User: The target is ribosomal RNA large subunit methyltransferase H from Eubacteriales, with this sequence: MLKIDLIVLGKIKEKYLNEAIDEYKKRISRFASLNIIELKDRDKPDKLSDAELDKIIDEESEEILTKIDEQSFVITLEIAGKLLTSEEFAEEIKNVSVRGYSKITLIIGGSNGFNKKVSNKADLKLSFGRMTMNHKLMRVVLMEQIFRCFKIINGEAYHK

The starting design is a 63-residue minibinder: GERSIFPPDFFFNPETLEFYLMLQQFPKKYGDSDDDDDDDDEEEEEASEEFREALRAYLEKNY

The two are predicted to dock like this:
């Protein structure tokens, strides 16, 4: 069974978003072993210099890097990443095992993103669009797209 | 179909946009008022039920 690690920063407080995540996690569970790795979002004072912000981003990025399994296929979510249809994304996921991987690591940055060390780990840089999206909502959207991918990969009906 | 009111380079596919718009219906109802007090389990439960119904409808329509 394919393993998926989803690395995210910060806790979702909204009950409805957590319920959506739990629903999709349940639906994904028959296709893949999904593990959500929630890293701590660092406290950021309102008045930060660019250097202080960069230090926070670097510290958060180092934590992300420690959680990446070196044997995994790494996908980052980045605005400047590759725009794929659901069918194209499903094909990329299907081909992970053909490429010799048994685990995918998906990475969503926090409100400040992540540094180039994290971005350079990506085997695929994925974009949901060129506009900024709240990272908590992006987490839920990604869960829905993962489920849709598996429905496509397995040839199951998904608009019955 | 692919009739979208956004240029294609805004979103990479219409399914993502549909789901995103569904999620956007709820943020103000459940957004951050922080707090514990006056936090009403009943009001939060009603909001969760409304969202749960919307999500079920989305899932049934699309899956």
């Amino acid at each position: 069974m394919l393993k998926i690690d989803l690395i995210v920063l910060g806790k979702i407080k909204e009950k409805y978003l957590n319920e959506a995540i739990d629903e999709y996690k349940k639906r994904i569970s028959r296709f893949a072993s999904l593990n959500i790795i929630e890293l701590k979002d660092r406290d950021k004072p309102d008045k930060l210099s660019d250097a202080e912000l960069d230090k926070i981003i670097d510290e958060e990025s180092e934590e992300i890097l420690t959680k990446i399994d070196e044997q995994s296929f790494v996908i980052t979510l980045e605005i400047a990443g590759k725009l794929l249809t659901s069918e194209e994304f499903a094909e990329e996921i299907k081909n992970v095992s053909v490429r010799g991987y048994s685990k995918i690591t998906l990475i969503i940055g926090g409100s400040n993103g992540f540094n180039k060390k994290v971005s350079n780990k990506a085997d695929l840089k994925l974009s949901f669009g060129r506009m900024t999206m709240n990272h908590k909502l992006m987490r839920v959207v990604l869960m829905e797209q993962i489920f849709r991918c598996f429905k496509i990969i397995n040839g199951e009906a998904y608009h019955k | 179909g692919e009739r979208s009111i956004f240029p294609p380079d805004f979103f990479f596919n219409p399914e993502t946009l549909e789901f995103y718009l569904m999620l956007q219906q709820f943020p103000k109802k459940y957004g951050d008022s922080d707090d514990d007090d006056d936090d009403d389990d009943e009001e939060e439960e009603e909001a969760s039920e409304e969202f749960r119904e919307a999500l079920r409808a989305y899932l049934e329509k699309n899956y």

How does it sit on the target?

Model: The prediction finds no reliable placement for it. All structures and binding outcomes here are computed, not measured. Each round makes substitutions in the reference, meaning the best binder so far, which starts as this one.

User: Relative to the reference, is p.Glu15His/p.Ser48Ala a tighter or a looser binder?

Model: Tighter, by prediction, and it becomes the reference. The binder now has a defined pose. His15, in its first helix, rests against target Arg148, His159 and Lys160, hydrogen-bonding to the backbone of the last two. Ala48, in its second helix, only grazes target Tyr16. The contacts point toward the histidine, but the two substitutions are not tested separately.

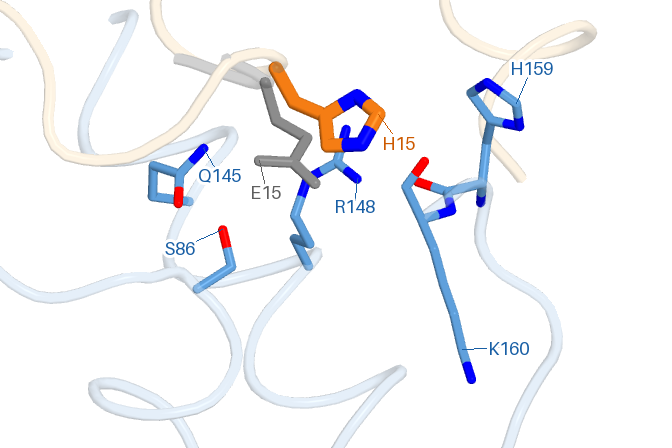
Binder p.Glu15His near target Arg148, His159 and Lys160, with the old side chain gray, the new one orange and target residues blue. These views use one predicted model apiece and draw its polar contacts as dashes; the text follows the consensus of the predictions, so the two can differ.

User: Does p.Phe11Trp/p.His15Leu leave affinity intact?

Model: No, predicted affinity drops, and the pair is discarded. The pose becomes uncertain again. In the reference, binder loop residue Phe11 lies against target Met133. Tryptophan may be too bulky there, and leucine cannot make the side-chain hydrogen bonds of His15, so either could be responsible.

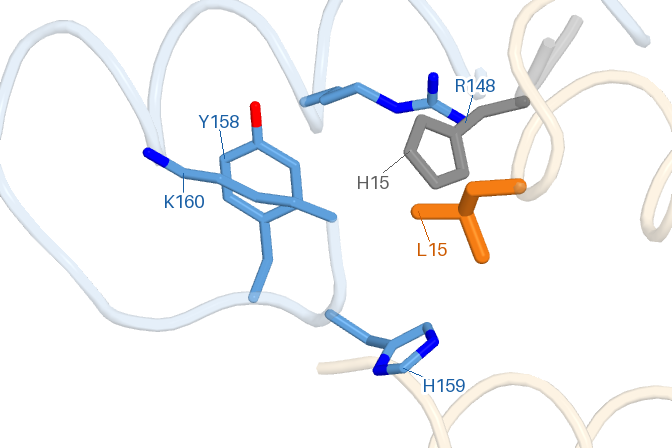
Binder p.His15Leu near target Arg148, Tyr158, His159 and Lys160.

User: Give a verdict on p.Asn13Asp: tighter, looser, or the same?

Model: Tighter in the prediction, so Asp13 is carried forward. Both side chains hydrogen-bond from the binder's loop to target Ser86, but a charged carboxylate is plausibly the stronger acceptor. Nearby, binder Phe11 gains a backbone hydrogen bond with target Phe128, and binder His15 gains a hydrogen bond to target Arg148.

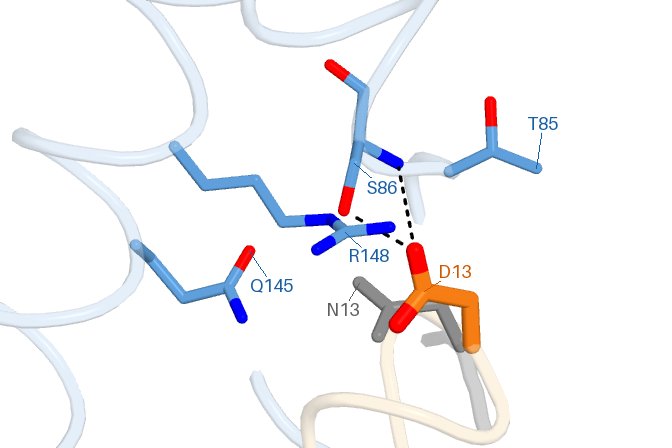
Binder p.Asn13Asp near target Thr85, Ser86, Gln145 and Arg148.

User: Describe the change in predicted affinity from p.Phe10Leu/p.Ala48Ile.

Model: Predicted affinity falls, and the reference stands. Binder Leu10 touches target Met131 as phenylalanine does, Ile48 reaches target Lys15, and Leu23 picks up target Leu137. However, the backbone bond from binder Phe11 to target Phe128 disappears, as does the salt bridge from binder Glu45 to target Lys15. The added packing apparently does not repay those polar losses.

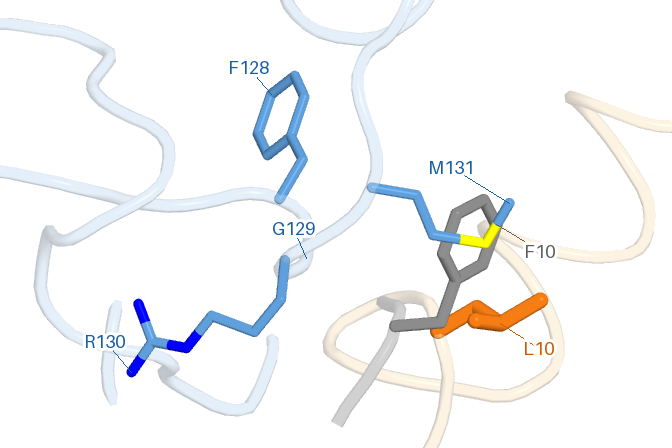
Binder p.Phe10Leu near target Phe128, Gly129, Arg130 and Met131.

User: How would p.Asp9Glu/p.Leu23Val change engagement with the target?

Model: It is predicted to weaken engagement, so neither is kept. Binder Glu9 still touches target Leu83 but lacks the backbone bond Asp9 makes with target Arg130. In the first helix, Leu23 packs against target Val140, whereas the shorter valine only skims target Leu17 and Leu137. Binder Phe10, Phe11 and Lys28 also lose contacts, suggesting that both loop and helix sit less snugly.

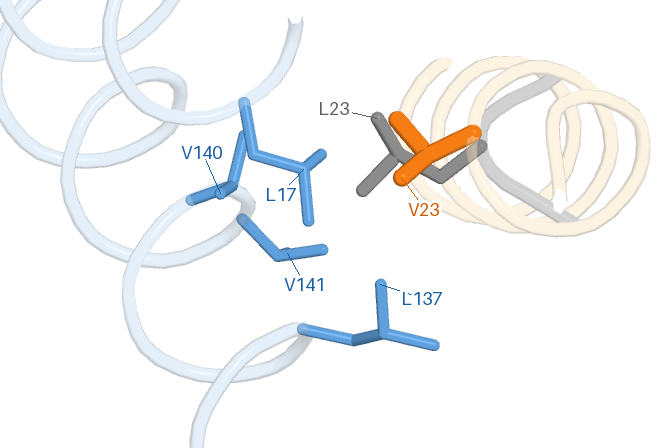
Binder p.Leu23Val near target Leu17, Leu137, Val140 and Val141.

User: Does p.Gln25Leu impair binding?

Model: Yes, predicted binding is severely impaired, and Gln25 stays. The variant has no dependable pose. Yet Gln25, in the binder's first helix, makes no lasting contact with the target, so the contacts do not explain this.

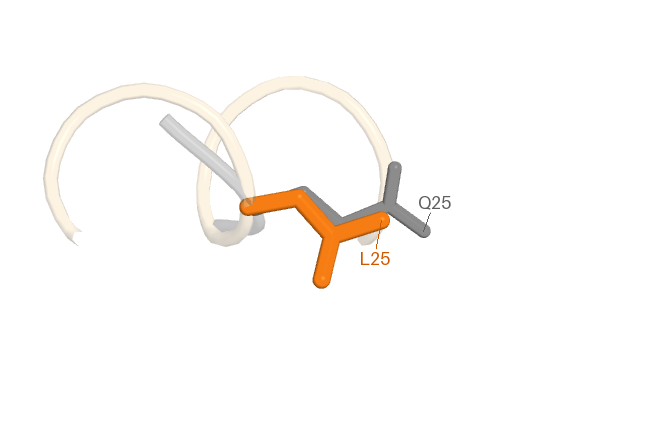
Binder p.Gln25Leu, with no target residue close enough to draw.

User: Is p.Leu59Ile tighter or looser than the reference?

Model: Looser, as modelled, so Leu59 remains. Both isomers pack from the second helix against target Tyr24 and Arg27. The losses are in the binder's loop, where Phe11 leaves target Met133 and Phe12 leaves target Leu84 and Thr85. Isoleucine branches closer to the backbone and might shift this pose, but that link is uncertain.

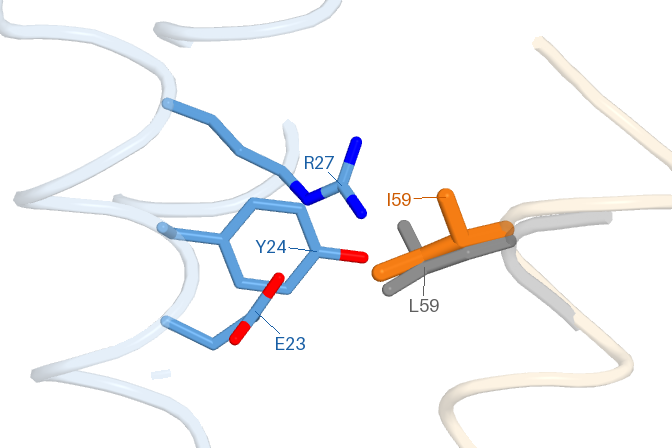
Binder p.Leu59Ile near target Glu23, Tyr24 and Arg27.

User: Is affinity preserved with p.Thr16Ile?

Model: Predicted affinity actually increases, and Ile16 joins the reference. In the binder's first helix, threonine hydrogen-bonds to target Gln145. Isoleucine gives up that bond but packs against both Gln145 and target Phe128. Binder Phe11 loses its backbone bond to Phe128, and Phe12 loses target Leu126 and Gln145. Covering the aromatic ring with a hydrophobic side chain seems to outweigh these losses.

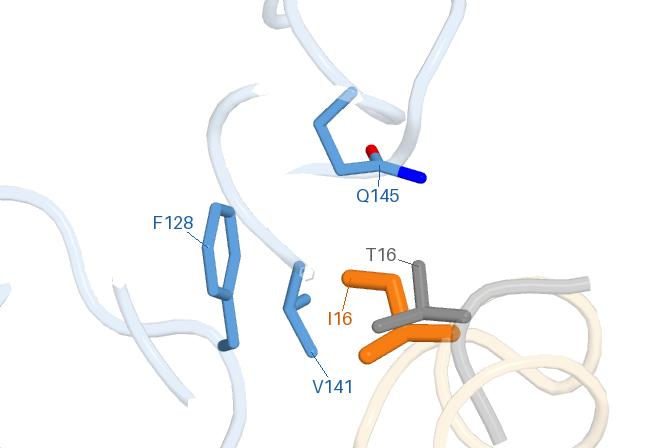
Binder p.Thr16Ile near target Phe128, Val141 and Gln145.

User: What is the verdict on p.Phe10Asn/p.Phe12Ala/p.Pro27Met?

Model: Tighter, by computation, and all three are kept. Binder Asn10 packs on target Arg130 instead of Met131, and Ala12 retains target Leu83 while trading Leu84 and Thr85 for Phe128. Their backbone bonds to target Arg130 and Phe128 persist, so the loop apparently does not need these two rings.

In the first helix, Met27 reaches target Leu137, where proline has no stable contact. Binder Tyr20 gains target Val141 and a hydrogen bond to the Asn134 backbone, while binder Tyr58 loses its bond to target Glu144. No one substitution can be credited.

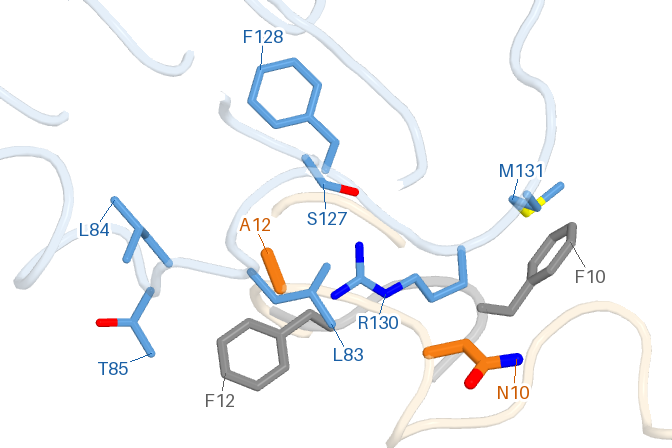
Binder p.Phe10Asn/p.Phe12Ala near target Leu83, Leu84, Phe128, Arg130 and Met131.

User: What happens to predicted affinity with p.Phe51Met/p.Tyr58Trp?

Model: It rises, and this becomes the reference. Both positions lie in the binder's second helix. Met51 covers target Tyr16 and Ala20 as phenylalanine does, but more flexibly. Trp58 keeps the packing on target Glu144 and adds a hydrogen bond, which its ring NH can donate. Binder Ala12 and Arg52 gain target Leu84 and Glu19, respectively, while Asn62 loses packing on target His159. Either substitution could drive the gain.

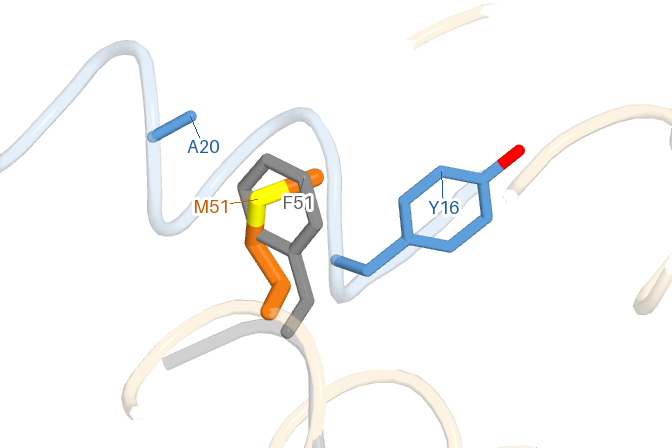
Binder p.Phe51Met near target Tyr16 and Ala20.

User: How would p.Leu59Ile change engagement in this reference?

Model: It leaves predicted engagement about unchanged and is not adopted. Binder Ile59 keeps target Arg27 but loses Tyr24. This time the loop contacts survive, which suggests that the earlier penalty depends on the surrounding design.

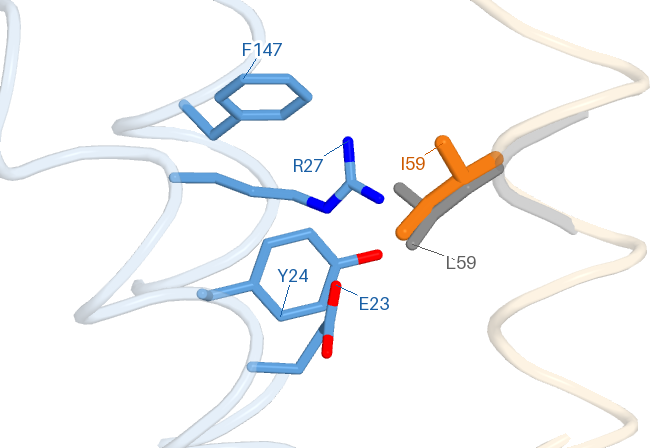
Binder p.Leu59Ile near target Glu23, Tyr24, Arg27 and Phe147.

User: Is binding impaired by p.Leu55Ile/p.Leu59Ile/p.Glu60Asp?

Model: No, predicted binding is essentially intact, and the reference stands. Along the binder's second helix, Ile55 keeps target Ala20, Glu23 and Tyr24, and Ile59 keeps target Tyr24 and Arg27. Neither acid at binder position 60 makes a lasting contact. A new salt bridge from binder Arg56 to target Glu23 may offset packing lost by binder Asn10 and Ala12.

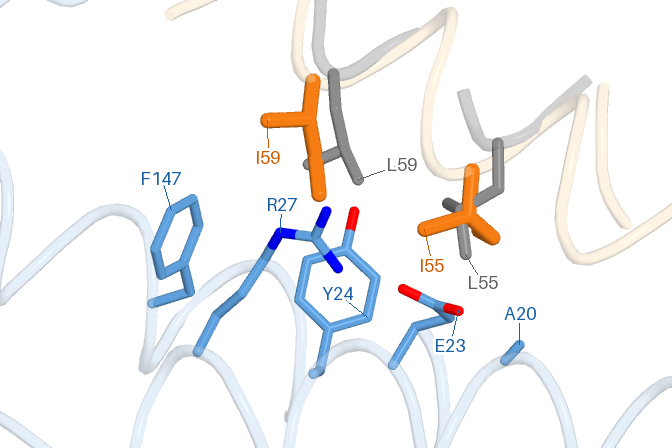
Binder p.Leu55Ile/p.Leu59Ile near target Ala20, Glu23, Tyr24 and Arg27.

User: Against the reference, is p.Gly1Gln/p.Tyr30Ala/p.Asp32Arg tighter or looser?

Model: Looser, by prediction, and the set is dropped. Binder position 1 stays free of steady contacts, and Ala30 loses tyrosine's light touch on target Tyr16. In the binder's connecting loop, Arg32 removes an acid near target Glu14 but forfeits the salt bridge to target Lys136. That bridge is a plausible cost, though contacts also shift elsewhere, with binder Met27, Met51 and Arg52 each losing one.

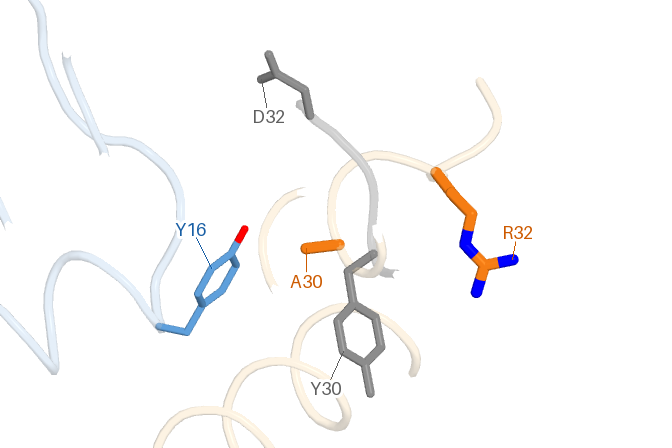
Binder p.Tyr30Ala/p.Asp32Arg near target Tyr16, with the old binder laid onto the new pose.

User: Does p.Met51Tyr leave affinity intact?

Model: No, computed affinity drops, so Met51 stays. Tyrosine still meets target Tyr16 and Ala20, but binder Ala47 comes off Tyr16 and binder Arg52 loses its packing on target Glu19. The rigid ring may nudge this stretch of helix away.

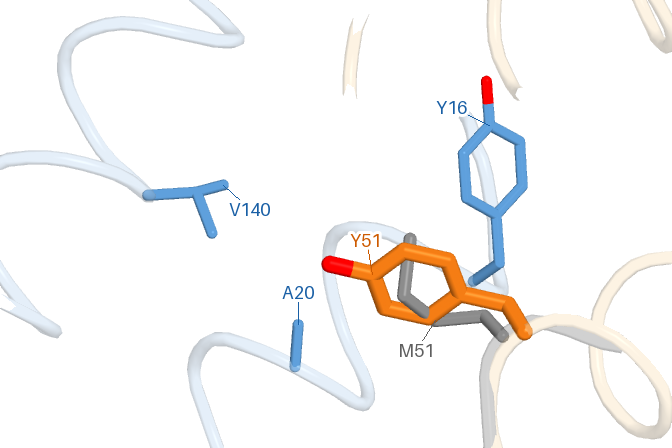
Binder p.Met51Tyr near target Tyr16, Ala20 and Val140.

User: Tighter, looser, or the same for p.Gly31Glu?

Model: About the same in the prediction, and Gly31 is retained. This binder loop glycine only brushes target Glu14 and Tyr16, and glutamate makes no steady contact. Binder Asp32 moves away from the like-charged target Glu14, while binder Arg52 loses packing on target Glu19. The position appears peripheral.

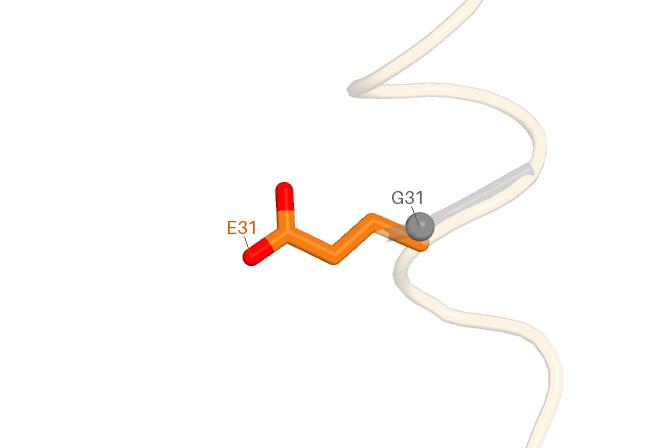
Binder p.Gly31Glu, with no target residue close enough to draw.

User: Describe predicted affinity after p.Asp13Glu/p.Tyr30Leu/p.Ala47Lys.

Model: It falls, and none is carried forward. Binder Glu13 preserves the hydrogen bonds to target Ser86 and, like aspartate, lies near target Glu87. Binder Lys47 still packs on target Tyr16, but Leu30 no longer touches it. Binder Met51 loses target Ala20, and Arg52 loses packing on target Glu19. The second helix may be seated less well, though the cause is not isolated.

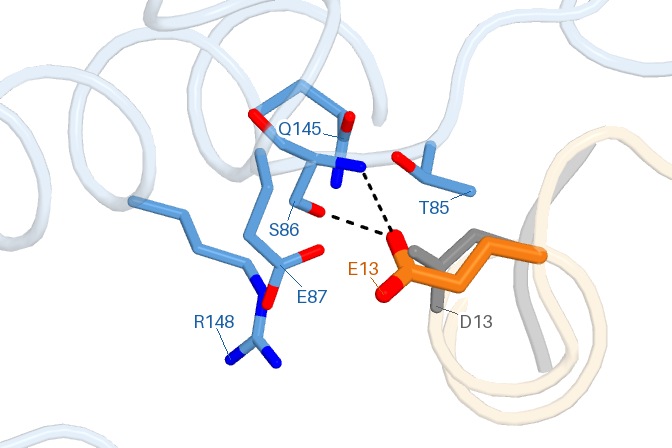
Binder p.Asp13Glu near target Thr85, Ser86 and Glu87.

User: What would p.Ile16Val/p.Gly31Ala/p.Tyr63Phe do to engagement?

Model: It weakens modelled engagement, and the reference holds. Binder Val16 keeps target Phe128 and Gln145, while Ala31 has no stable contact. At the binder's C-terminus, Phe63 still packs against target Phe147, Arg148, Lys151 and Tyr158, but without the hydroxyl it loses hydrogen bonds to target Glu144 and Arg148. Binder His15 also switches its bond from Glu144 to Arg148. The missing hydroxyl is a likely contributor, though the smaller valine may matter too.

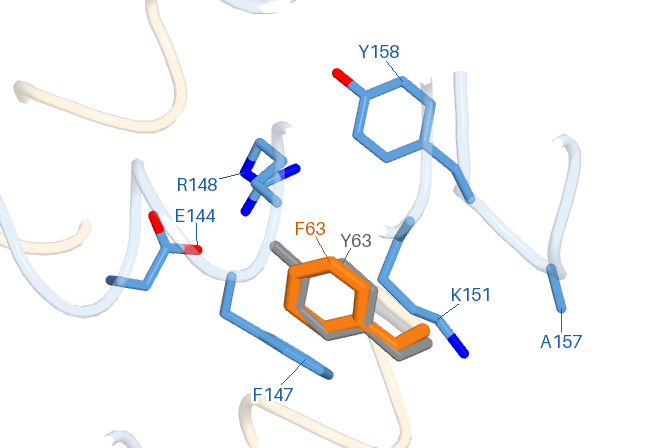
Binder p.Tyr63Phe near target Glu144, Phe147, Arg148, Lys151 and Tyr158.

User: Does p.Met51Trp impair binding?

Model: Yes, predicted binding is impaired, and methionine remains. Binder Trp51 covers target Tyr16 and Ala20 and even hydrogen-bonds to the Tyr16 backbone. But binder Ala47 and Arg52 lose the same packing as with tyrosine, suggesting that a large ring here costs its neighbours their fit.

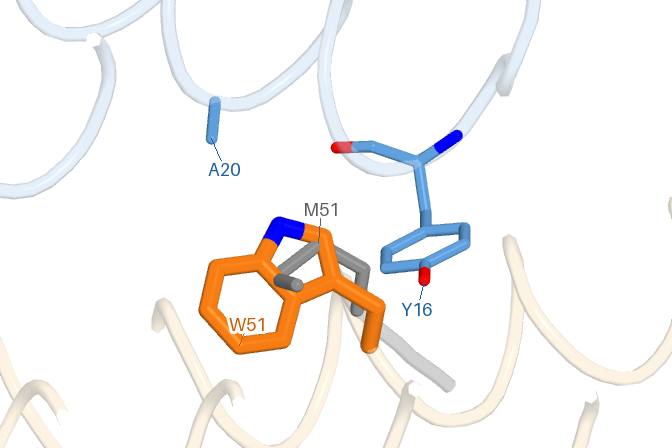
Binder p.Met51Trp near target Tyr16 and Ala20.

User: Is p.Asp34Glu/p.Arg52Lys tighter or looser than the reference?

Model: Neither; predicted affinity roughly matches the reference, which is kept. In the binder's loop, Glu34 just reaches target Lys13, whereas aspartate has no steady contact. Binder Lys52 packs on target Glu19 but lacks arginine's salt bridge, so that exposed-looking pairing may contribute little.

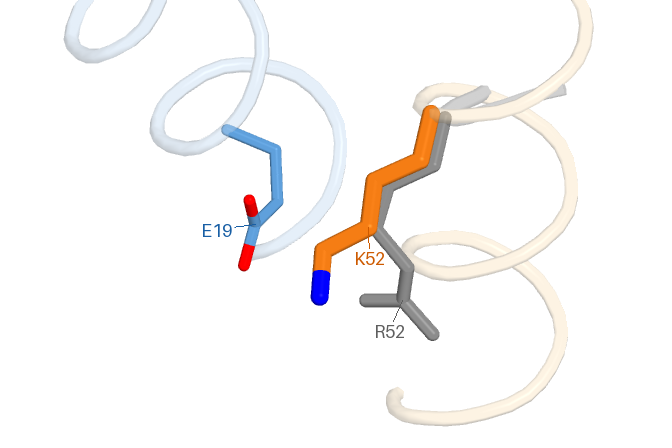
Binder p.Arg52Lys near target Glu19.

User: Which design comes out best overall?

Model: The reference from round ten, which has a confident modelled interface and is predicted to bind far better than the start. It carries p.Phe10Asn/p.Phe12Ala/p.Asn13Asp/p.Glu15His/p.Thr16Ile/p.Pro27Met/p.Ser48Ala/p.Phe51Met/p.Tyr58Trp.

Its sequence is: GERSIFPPDNFADPHILEFYLMLQQFMKKYGDSDDDDDDDDEEEEEAAEEMREALRAWLEKNY

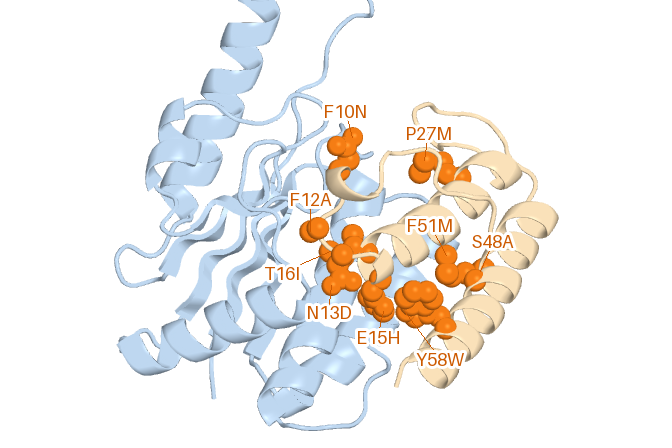
The whole final complex, with the target pale blue, the binder pale orange and side chains that differ from the start as orange spheres.

User: What does this target want from a binder?

Model: The predictions favor a loop and two helices sharing the interface. In the binder's loop, Asn10 and Ala12 bond through their backbones to target Arg130 and Phe128, and Phe11 covers target Met131 and Met133. Aspartate is preferred to asparagine at position 13, facing target Ser86.

On the first helix, they favor isoleucine over threonine at 16, against target Phe128. Binder Phe19, Tyr20, Leu23 and Met27 together cover the hydrophobic patch around target Leu137, Val140 and Val141. On the second helix, they favor flexible methionine at 51 and aliphatic side chains at 55 and 59, along the target helix from Tyr16 to Arg27. Binder His15, Trp58 and Tyr63 pair ring packing with hydrogen bonds to target Glu144, and Tyr63 also bonds to target Arg148.

The predictions disfavor tyrosine or tryptophan at binder position 51 and leucine at 25. With less certainty, since these come in combinations, they also argue against replacing His15 with leucine, shortening Leu23, reversing the charge of Asp32 or removing the hydroxyl of Tyr63.